# Mutating a minibinder against a DUF669 domain-containing protein

Target, a DUF669 domain-containing protein: MKKPNNYDNTAVQGAFEPLKLGGHVCKIIKLEETKSSTGKDMLKIALDIAEGEQAGYYKKQFDSDTRADKKWGCMVYVVVEDKDGNTSTGFKTFCDSAEKSNGGFAIKWGEDFGPQFKGKLVGGVFGREEYKNNNQELKFSTKCRYFVTVDKARKGVDAPKDKLLQGVIHDRDMAPTNNEEEDDMPF

Starting minibinder: MTEEEEYEELKRQFIEAANRIRYLYHENYYDKMSKDFNKLIEIAKKNPAFIEATNEIFQDYLGYAVFDQ

Modelled complex:
């Protein structure tokens, strides 16, 4: 018997499975206006998975988290303006996804900017990034890399390539990951 | 201390701060990341060789570059 397709990535029944990489239809749980560490205007966007077999993924993760200061697992930060004070590409892309993905929704500019997005759908594209945990062990974490429309997410979006931790010597047994193309889509 | 030794110490500090940013981000401690971002800026101000790497990390997590060019 040959190894079935996707065997290595298939979760055991009853285990908390990782989020499937690639495109997901997401729901905006909350959107806040905030400042970066250097004083730049930003959006702080909390998402959950809205559709498919992993719908509610981040709520389940949050509800199962026993840490005293538990945090929402899917946060995306979007700078509002570029260095020249014009609309950033990331901000435009997010807003475009929200308007194209929610029939009749037109963004209202003003003091109630954040609340209008609550419950709205966007497409998110999820990939992995390598990090060291508290025990200095190499782990992968799944994060939303960029926004697309809900329609594009429903059609399917290929997973972006893993981001490997720089300055770390990786085990030769981890070398089988084929990476001929760089994904330099900035977020 | 030589210029090479000073560079290697800054590189060690940079990698440490970058790894803490990744750790805090991936453990969802977003509110605790500011001091490590500020450390990257501090290092890049001391040695321009770290400007590009600082901008990449800011771009990856905050969506903007902090240094011109």
């Amino acid at each position: 018997m040959k190894k079935p397709n996707n065997y290595d990535n298939t979760a055991v029944q009853g285990a908390f499975e990782p989020l499937k990489l690639g495109g997901h239809v997401c729901k905006i749980i909350k959107l806040e206006e905030t400042k970066s560490s250097t004083g730049k205007d930003m959006l702080k966007i909390a998402l959950d998975i809205a559709e498919g077999e992993q719908a509610g993924y981040y709520k389940k993760q949050f509800d199962s988290d026993t840490r005293a200061d538990k945090k929402w697992g899917c946060m995306v930060y979007v700078v509002v303006e570029d260095k020249d004070g014009n609309t950033s590409t990331g901000f435009k892309t997010f807003c475009d996804s929200a308007e194209k993905s929610n029939g009749g929704f037109a963004i209202k500019w003003g003091e109630d900017f954040g609340p209008q997005f609550k419950g709205k759908l966007v497409g998110g594209v999820f990939g992995r990034e390598e990090y060291k945990n508290n025990n200095q062990e190499l782990k992968f974490s799944t994060k939303c890399r960029y926004f697309v429309t809900v329609d594009k997410a429903r059609k399917g979006v290929d997973a972006p390539k893993d981001k490997l931790l720089q300055g770390v010597i990786h085990d030769r047994d981890m070398a089988p990951t084929n990476n001929e193309e760089e994904d330099d889509m900035p977020f | 201390m030589t210029e090479e030794e000073e560079y290697e110490e800054l590189k060690r500090q940079f990698i440490e701060a970058a790894n803490r940013i990744r750790y805090l981000y991936h453990e969802n401690y977003y509110d605790k990341m500011s001091k490590d971002f500020n450390k990257l800026i501090e290092i890049a101000k001391k040695n321009p060789a770290f400007i590009e790497a600082t901008n990449e990390i800011f771009q990856d997590y905050l969506g903007y570059a902090v240094f011109d060019q």

All structures and outcomes described here are computed predictions, and none has been checked by experiment.

## Step 1: Asn19Gln + Glu27Leu

In the binder's first helix, Asn19 only grazes target Leu165, while Glu27 forms a salt bridge with target Arg67 and hydrogen bonds with target Arg67 and Tyr131. What happens with Asn19Gln + Glu27Leu?

Result: Predicted affinity is higher, and this design becomes the current lead. In a shifted pose, binder Gln19 packs against target Leu165 and hydrogen bonds to the backbone of target Gln166, while binder Leu27 just brushes target Lys71. Binder Arg22 also gains contacts with target Glu130 and Tyr131. Glutamine's longer reach may help, but the two mutations' effects cannot be separated.

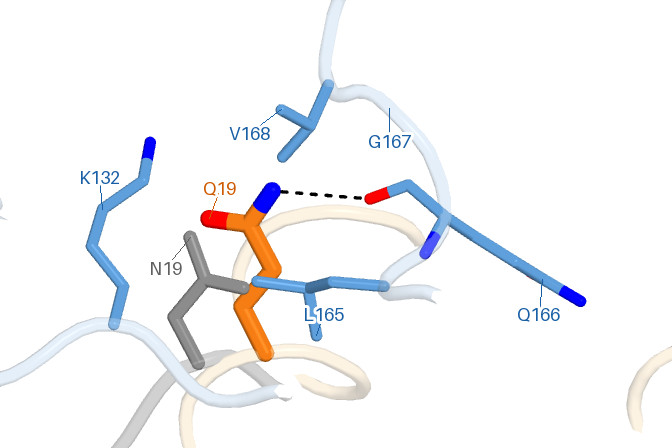
Asn19Gln, with the old side chain in gray, the new one in orange and target residues, including Leu165, Gln166 and Gly167, in blue. The close-ups each come from a single predicted structure, whose polar contacts are dashed; the text follows the consensus of the predictions, so the two can differ.

## Step 2: Arg22Phe + His26Phe

Binder Arg22 hydrogen bonds to the target backbone at Glu130, Lys163 and Leu164, and lies against target Tyr131, Lys163 and Leu165. One turn along, binder His26 hydrogen bonds to target Tyr131 and touches target Ser141. How does Arg22Phe + His26Phe fare?

Result: The variant is far less likely to bind, by the model, and cannot be placed reliably on the target. Phenylalanine side chains cannot supply those hydrogen bonds, a plausible cause at either position.

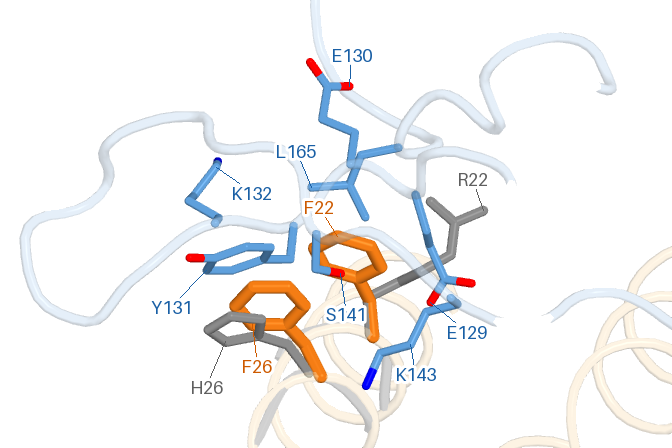
Arg22Phe + His26Phe, overlaid on the lead's pose near target Glu130, Tyr131, Ser141 and Leu165.

## Step 3: Arg22Tyr + Asn28Gln

Binder Arg22 bonds to the target backbone. Asn28, in the following binder loop, touches target Met75 and hydrogen bonds to target Lys143 and the backbone of target Trp72. What does Arg22Tyr + Asn28Gln do?

Result: The modelled interaction gets much weaker, and no dependable pose emerges. Both new side chains can form hydrogen bonds, but perhaps not with the required geometry. Either mutation could be responsible.

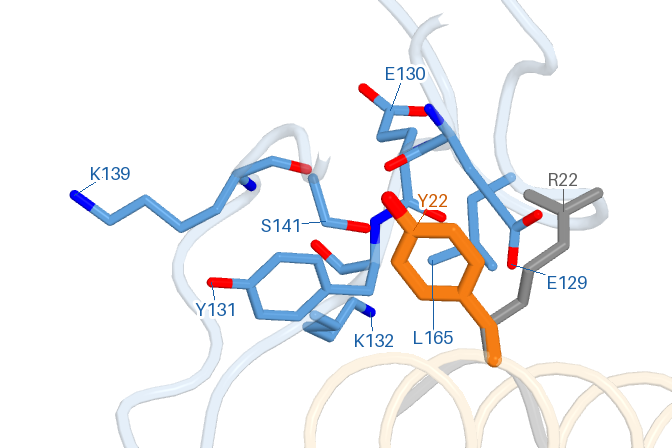
Arg22Tyr, superimposed on the lead's pose beside target Glu129, Glu130, Tyr131 and Leu165.

## Step 4: Arg22Asn

Binder Arg22 links two stretches of the target, around Glu130 and Lys163. What follows from Arg22Asn, which puts a short, neutral amide there?

Result: Predicted affinity is much lower. Binder Asn22 touches target Tyr131 and hydrogen bonds to the backbone of target Lys132, but the pose moves and binder Gln19 loses its contacts with target Leu165 and Gln166. Asparagine probably cannot span both stretches.

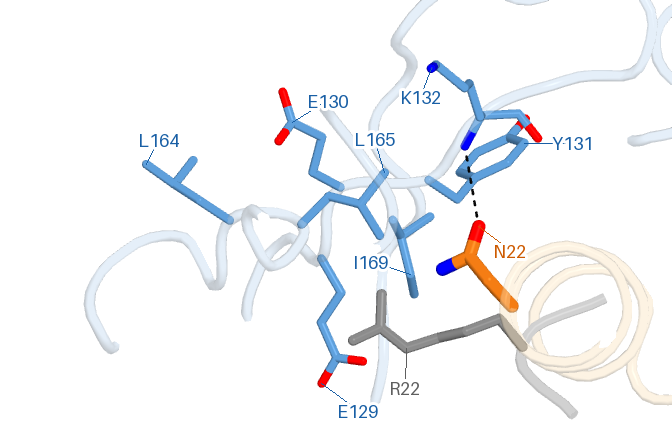
Arg22Asn among target Glu130, Tyr131, Lys132 and Leu165.

## Step 5: Arg22Gln

Glutamine is one carbon longer than asparagine. Given binder Arg22's bonds to the target backbone and its packing against target Tyr131 and Leu165, how does Arg22Gln compare with the current lead?

Result: By the model, binding is far less likely. Binder Gln22 keeps only the contact with target Leu165, and the salt bridge between binder Asp60 and target Lys163 disappears. Even a longer amide seems unable to replace arginine's charged guanidinium group, which can donate several hydrogen bonds at once.

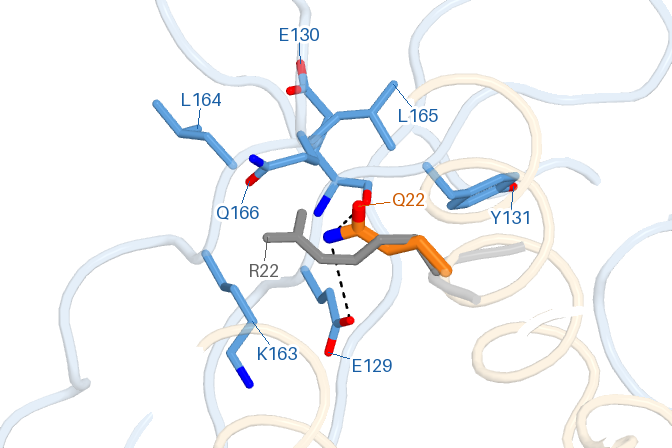
Arg22Gln beside target Tyr131, Lys163, Leu164 and Leu165.

## Step 6: Tyr25Lys

Tyr25, in the binder's first helix, rests against target Tyr77, Glu129 and Lys143, and its backbone hydrogen bonds to that lysine. What is the effect of Tyr25Lys?

Result: The modelled interaction becomes much weaker, leaving no trustworthy pose. A slender, flexible lysine may be a poor substitute for a broad, flat group here, even with the acidic target Glu129 nearby.

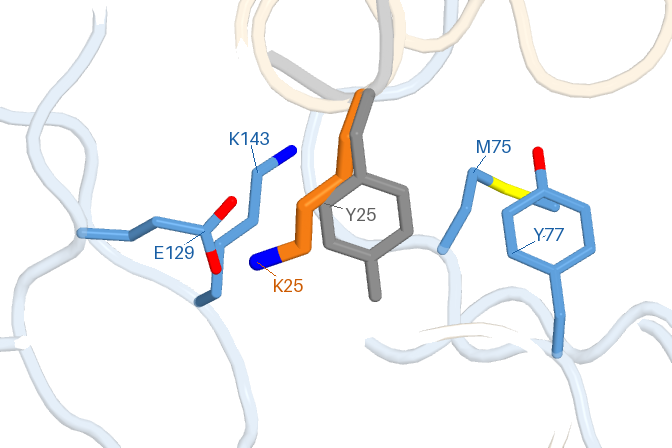
Tyr25Lys, laid onto the lead's pose with target Met75, Tyr77, Glu129 and Lys143.

## Step 7: Arg22His + Asp68Leu

Binder Arg22 holds the target backbone. Near the binder's C-terminus, Asp68 forms a salt bridge with target Lys83 but sits close to the like-charged target Asp84. How does Arg22His + Asp68Leu turn out?

Result: This variant is much less likely to bind, by the model, and its placement is uncertain. Losing arginine's bonds could be enough to explain this, although the second mutation, which removes both an attraction and a repulsion, may contribute.

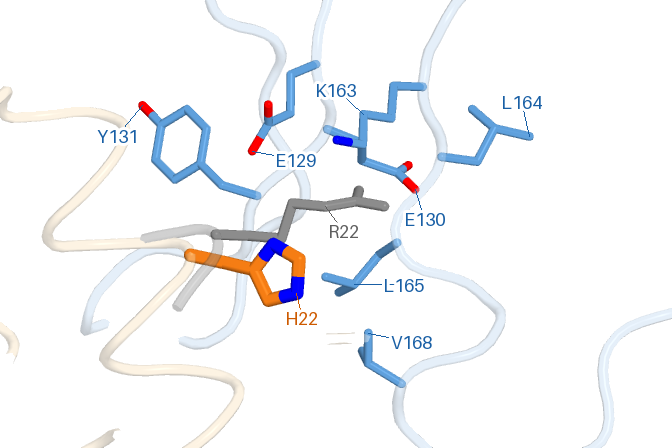
Arg22His near target Glu130, Tyr131, Lys163 and Leu165.

## Step 8: Tyr23Lys

Tyr23, in the binder's first helix, lies across target Tyr131, Asn133 and Asn134 and hydrogen bonds to the last of these. What does Tyr23Lys change?

Result: Predicted affinity is lower. Binder Lys23 still hydrogen bonds to target Asn134, but the packing is gone, suggesting that the ring's surface matters.

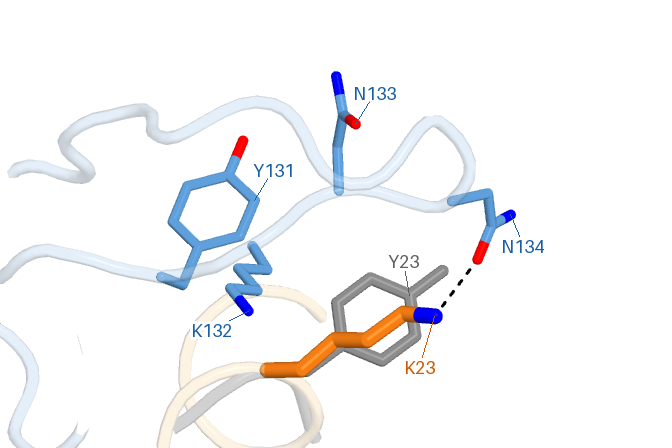
Tyr23Lys with target Tyr131, Lys132, Asn133 and Asn134.

## Step 9: Arg22Leu

Besides making hydrogen bonds, binder Arg22 packs against target Tyr131, Lys163 and Leu165. What happens when Arg22Leu offers a purely hydrophobic side chain?

Result: The modelled interaction gets far weaker, with no reliable pose. As with the other replacements, the likely problem is the loss of a long side chain whose tip bonds to the target backbone.

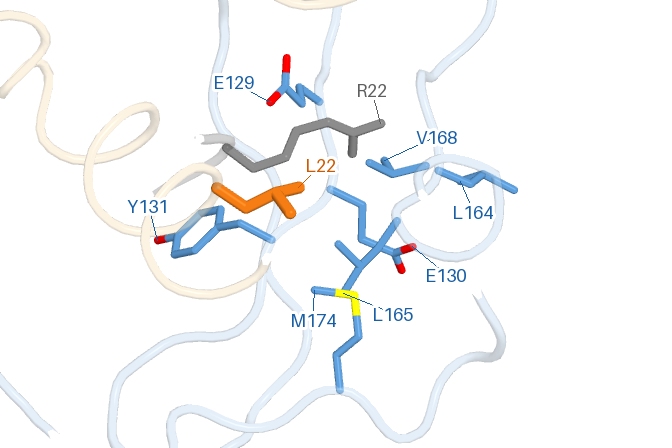
Arg22Leu beside target Glu130, Tyr131, Leu164 and Leu165.

## Step 10: Tyr23Asn

Binder Tyr23 covers target Tyr131 and Asn133 while bonding to target Asn134. How does the design respond to Tyr23Asn?

Result: Binding becomes much less likely, by the model. Binder Asn23 only skims target Tyr131 and Lys132. It loses both the packing and the hydrogen bond, which may explain why it costs more than lysine.

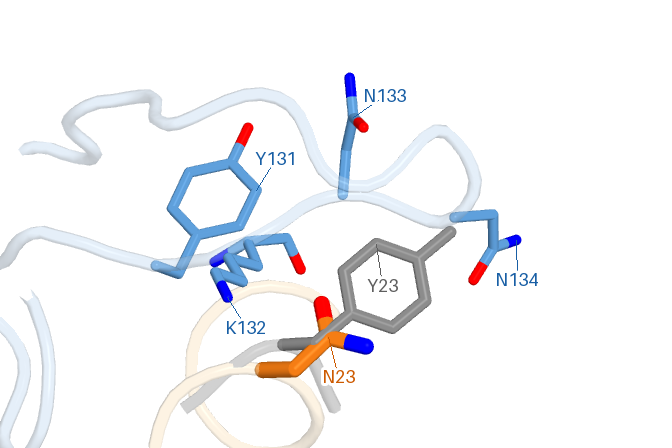
Tyr23Asn next to target Tyr131, Lys132, Asn133 and Asn134.

## Step 11: Tyr25Arg

Binder Tyr25 contacts a mixed target patch of aromatic Tyr77, acidic Glu129 and basic Lys143. What comes of Tyr25Arg?

Result: The modelled interaction gets stronger, and the mutation joins the current lead. Binder Arg25 forms a salt bridge with target Glu129 and keeps its backbone bond to target Lys143. Since lysine fares badly here, arginine's reach and flat tip probably matter beyond its charge. The pose also shifts, bringing binder Glu4 and Lys11 into salt bridges with target Arg172 and Asp171, respectively, while some contacts around target Gln166 are lost.

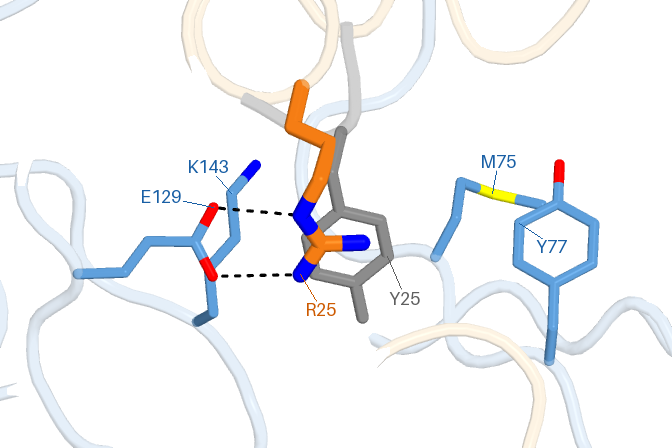
Tyr25Arg among target Met75, Tyr77, Glu129 and Lys143.

## Step 12: Ala49Trp

Ala49, in the binder's third helix, makes only glancing contact with target Arg172. What does the added bulk of Ala49Trp do?

Result: Predicted affinity is higher, so the current lead now includes this mutation too. Binder Trp49 makes no consistent contact with the target, leaving the gain without a direct explanation. As the pose shifts, binder Ile15, Ala18 and Gln19 gain contacts along target Gln166 and Gly167, while the recent salt bridges to target Asp171 and Arg172 vanish.

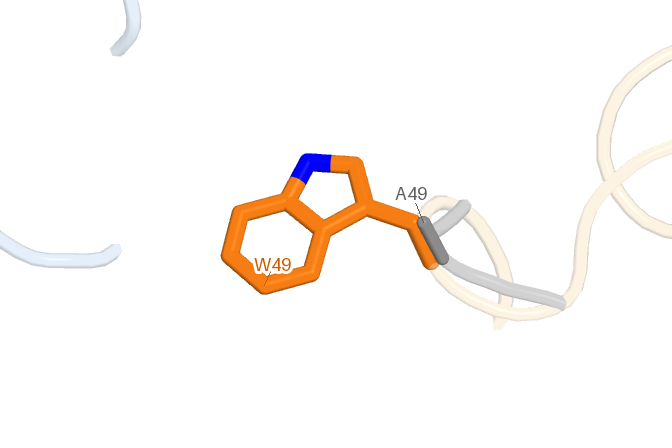
Ala49Trp, with the old binder laid onto the new pose and no target residue near enough to draw.

## Step 13: Asp60Trp

Asp60, in the binder's third helix, sits against target Lys163 and forms a salt bridge with it. How does Asp60Trp fare?

Result: The design is far less likely to bind, by the model. Binder Trp60 still touches target Lys163, but the pose shifts and binder Asp68 stops packing against target Lys83. The missing charge pair at position 60 is a likely cause.

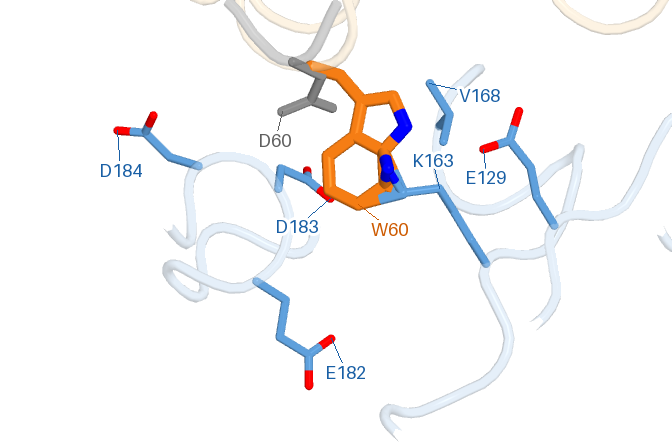
Asp60Trp near target Glu129, Lys163 and Val168, with the old binder overlaid on the new pose.

## Step 14: Val66Trp

Val66, in the binder's C-terminal loop, scarcely reaches target Lys83. What is the effect of Val66Trp?

Result: The modelled interaction gets weaker. Binder Trp66 does pack against target Lys83, and binder Ser34 gains a hydrogen bond to target Ser37. However, binder His26, Asn28 and Tyr29 lose contacts with target Ser141, Gly73 and Asp69, respectively, and these losses may outweigh the gains.

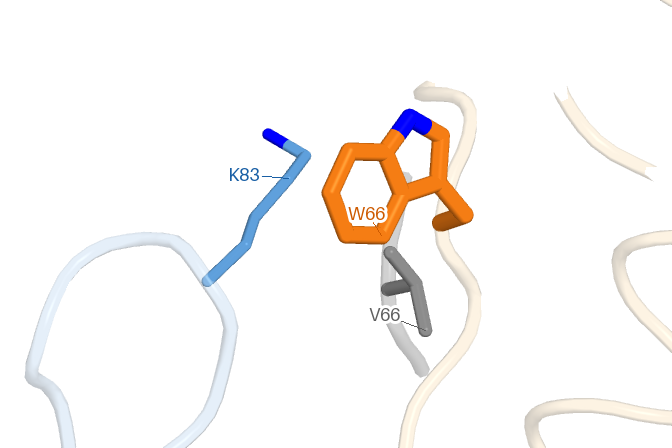
Val66Trp beside target Lys83.

## Step 15: Ser34Asp + Asp60Trp

Ser34, in the binder's second helix, lightly touches target Ser37, while binder Asp60 pairs with target Lys163. What happens with Ser34Asp + Asp60Trp?

Result: Predicted affinity is lower than the current lead's. Binder Asp34 only grazes target Ser37, and binder Trp60 has no stable target contact. In the shifted pose, binder Asp31 and Lys32 form salt bridges with target Lys71 and Asp69, respectively, which may explain why the drop is smaller than with Asp60Trp alone.

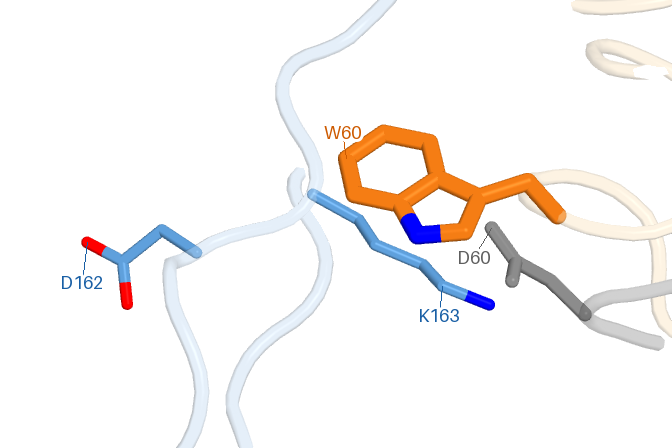
Asp60Trp with target Asp162 and Lys163.

## The best design

The best design comes from step 12 and carries Asn19Gln + Tyr25Arg + Glu27Leu + Ala49Trp. By the model, it is far more likely to bind than the starting design, and its interface is predicted with confidence.

Final sequence: MTEEEEYEELKRQFIEAAQRIRYLRHLNYYDKMSKDFNKLIEIAKKNPWFIEATNEIFQDYLGYAVFDQ

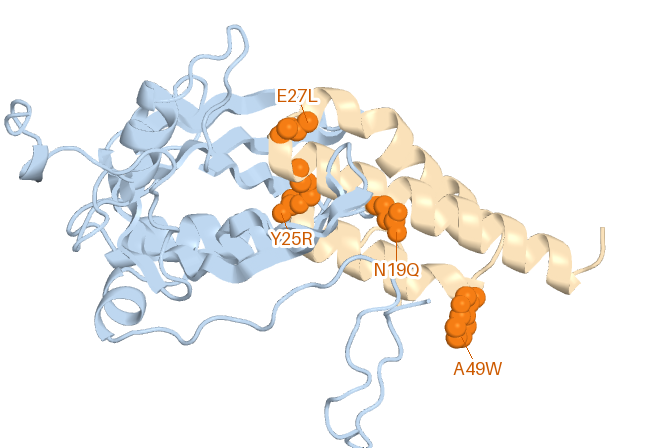
The whole final complex, with the target in pale blue, the binder in pale orange and side chains that differ from the start as orange spheres.

## What this target wants from a binder

The predictions favor an interface built around the binder's first helix. Position 22 calls for arginine, which packs against target Tyr131 and Leu165 while bonding to the target backbone. Position 23 prefers tyrosine, which combines ring packing with a hydrogen bond to target Asn134. At position 25, arginine paired with target Glu129 does best. In the third helix, the predictions favor keeping the acidic Asp60 opposite target Lys163.

Binder Gln19 and Leu27 are favored as a pair, and Trp49 seems to help indirectly. Binder His26 and Asn28 supply hydrogen bonds, though neither is mutated alone. The modelled interface also includes binder Tyr30 against target Met42 and Tyr77, and backbone bonds from binder Leu62 and Gly63 to target Val79 and Gly90, at positions no step probes.

The predictions argue against replacing binder Arg22 with amide, aromatic or aliphatic side chains, and against lysine at binder position 25, lysine or asparagine at 23, and tryptophan at 60 or 66. At these sites, reach and hydrogen-bond geometry appear to count for more than simply adding charge or bulk.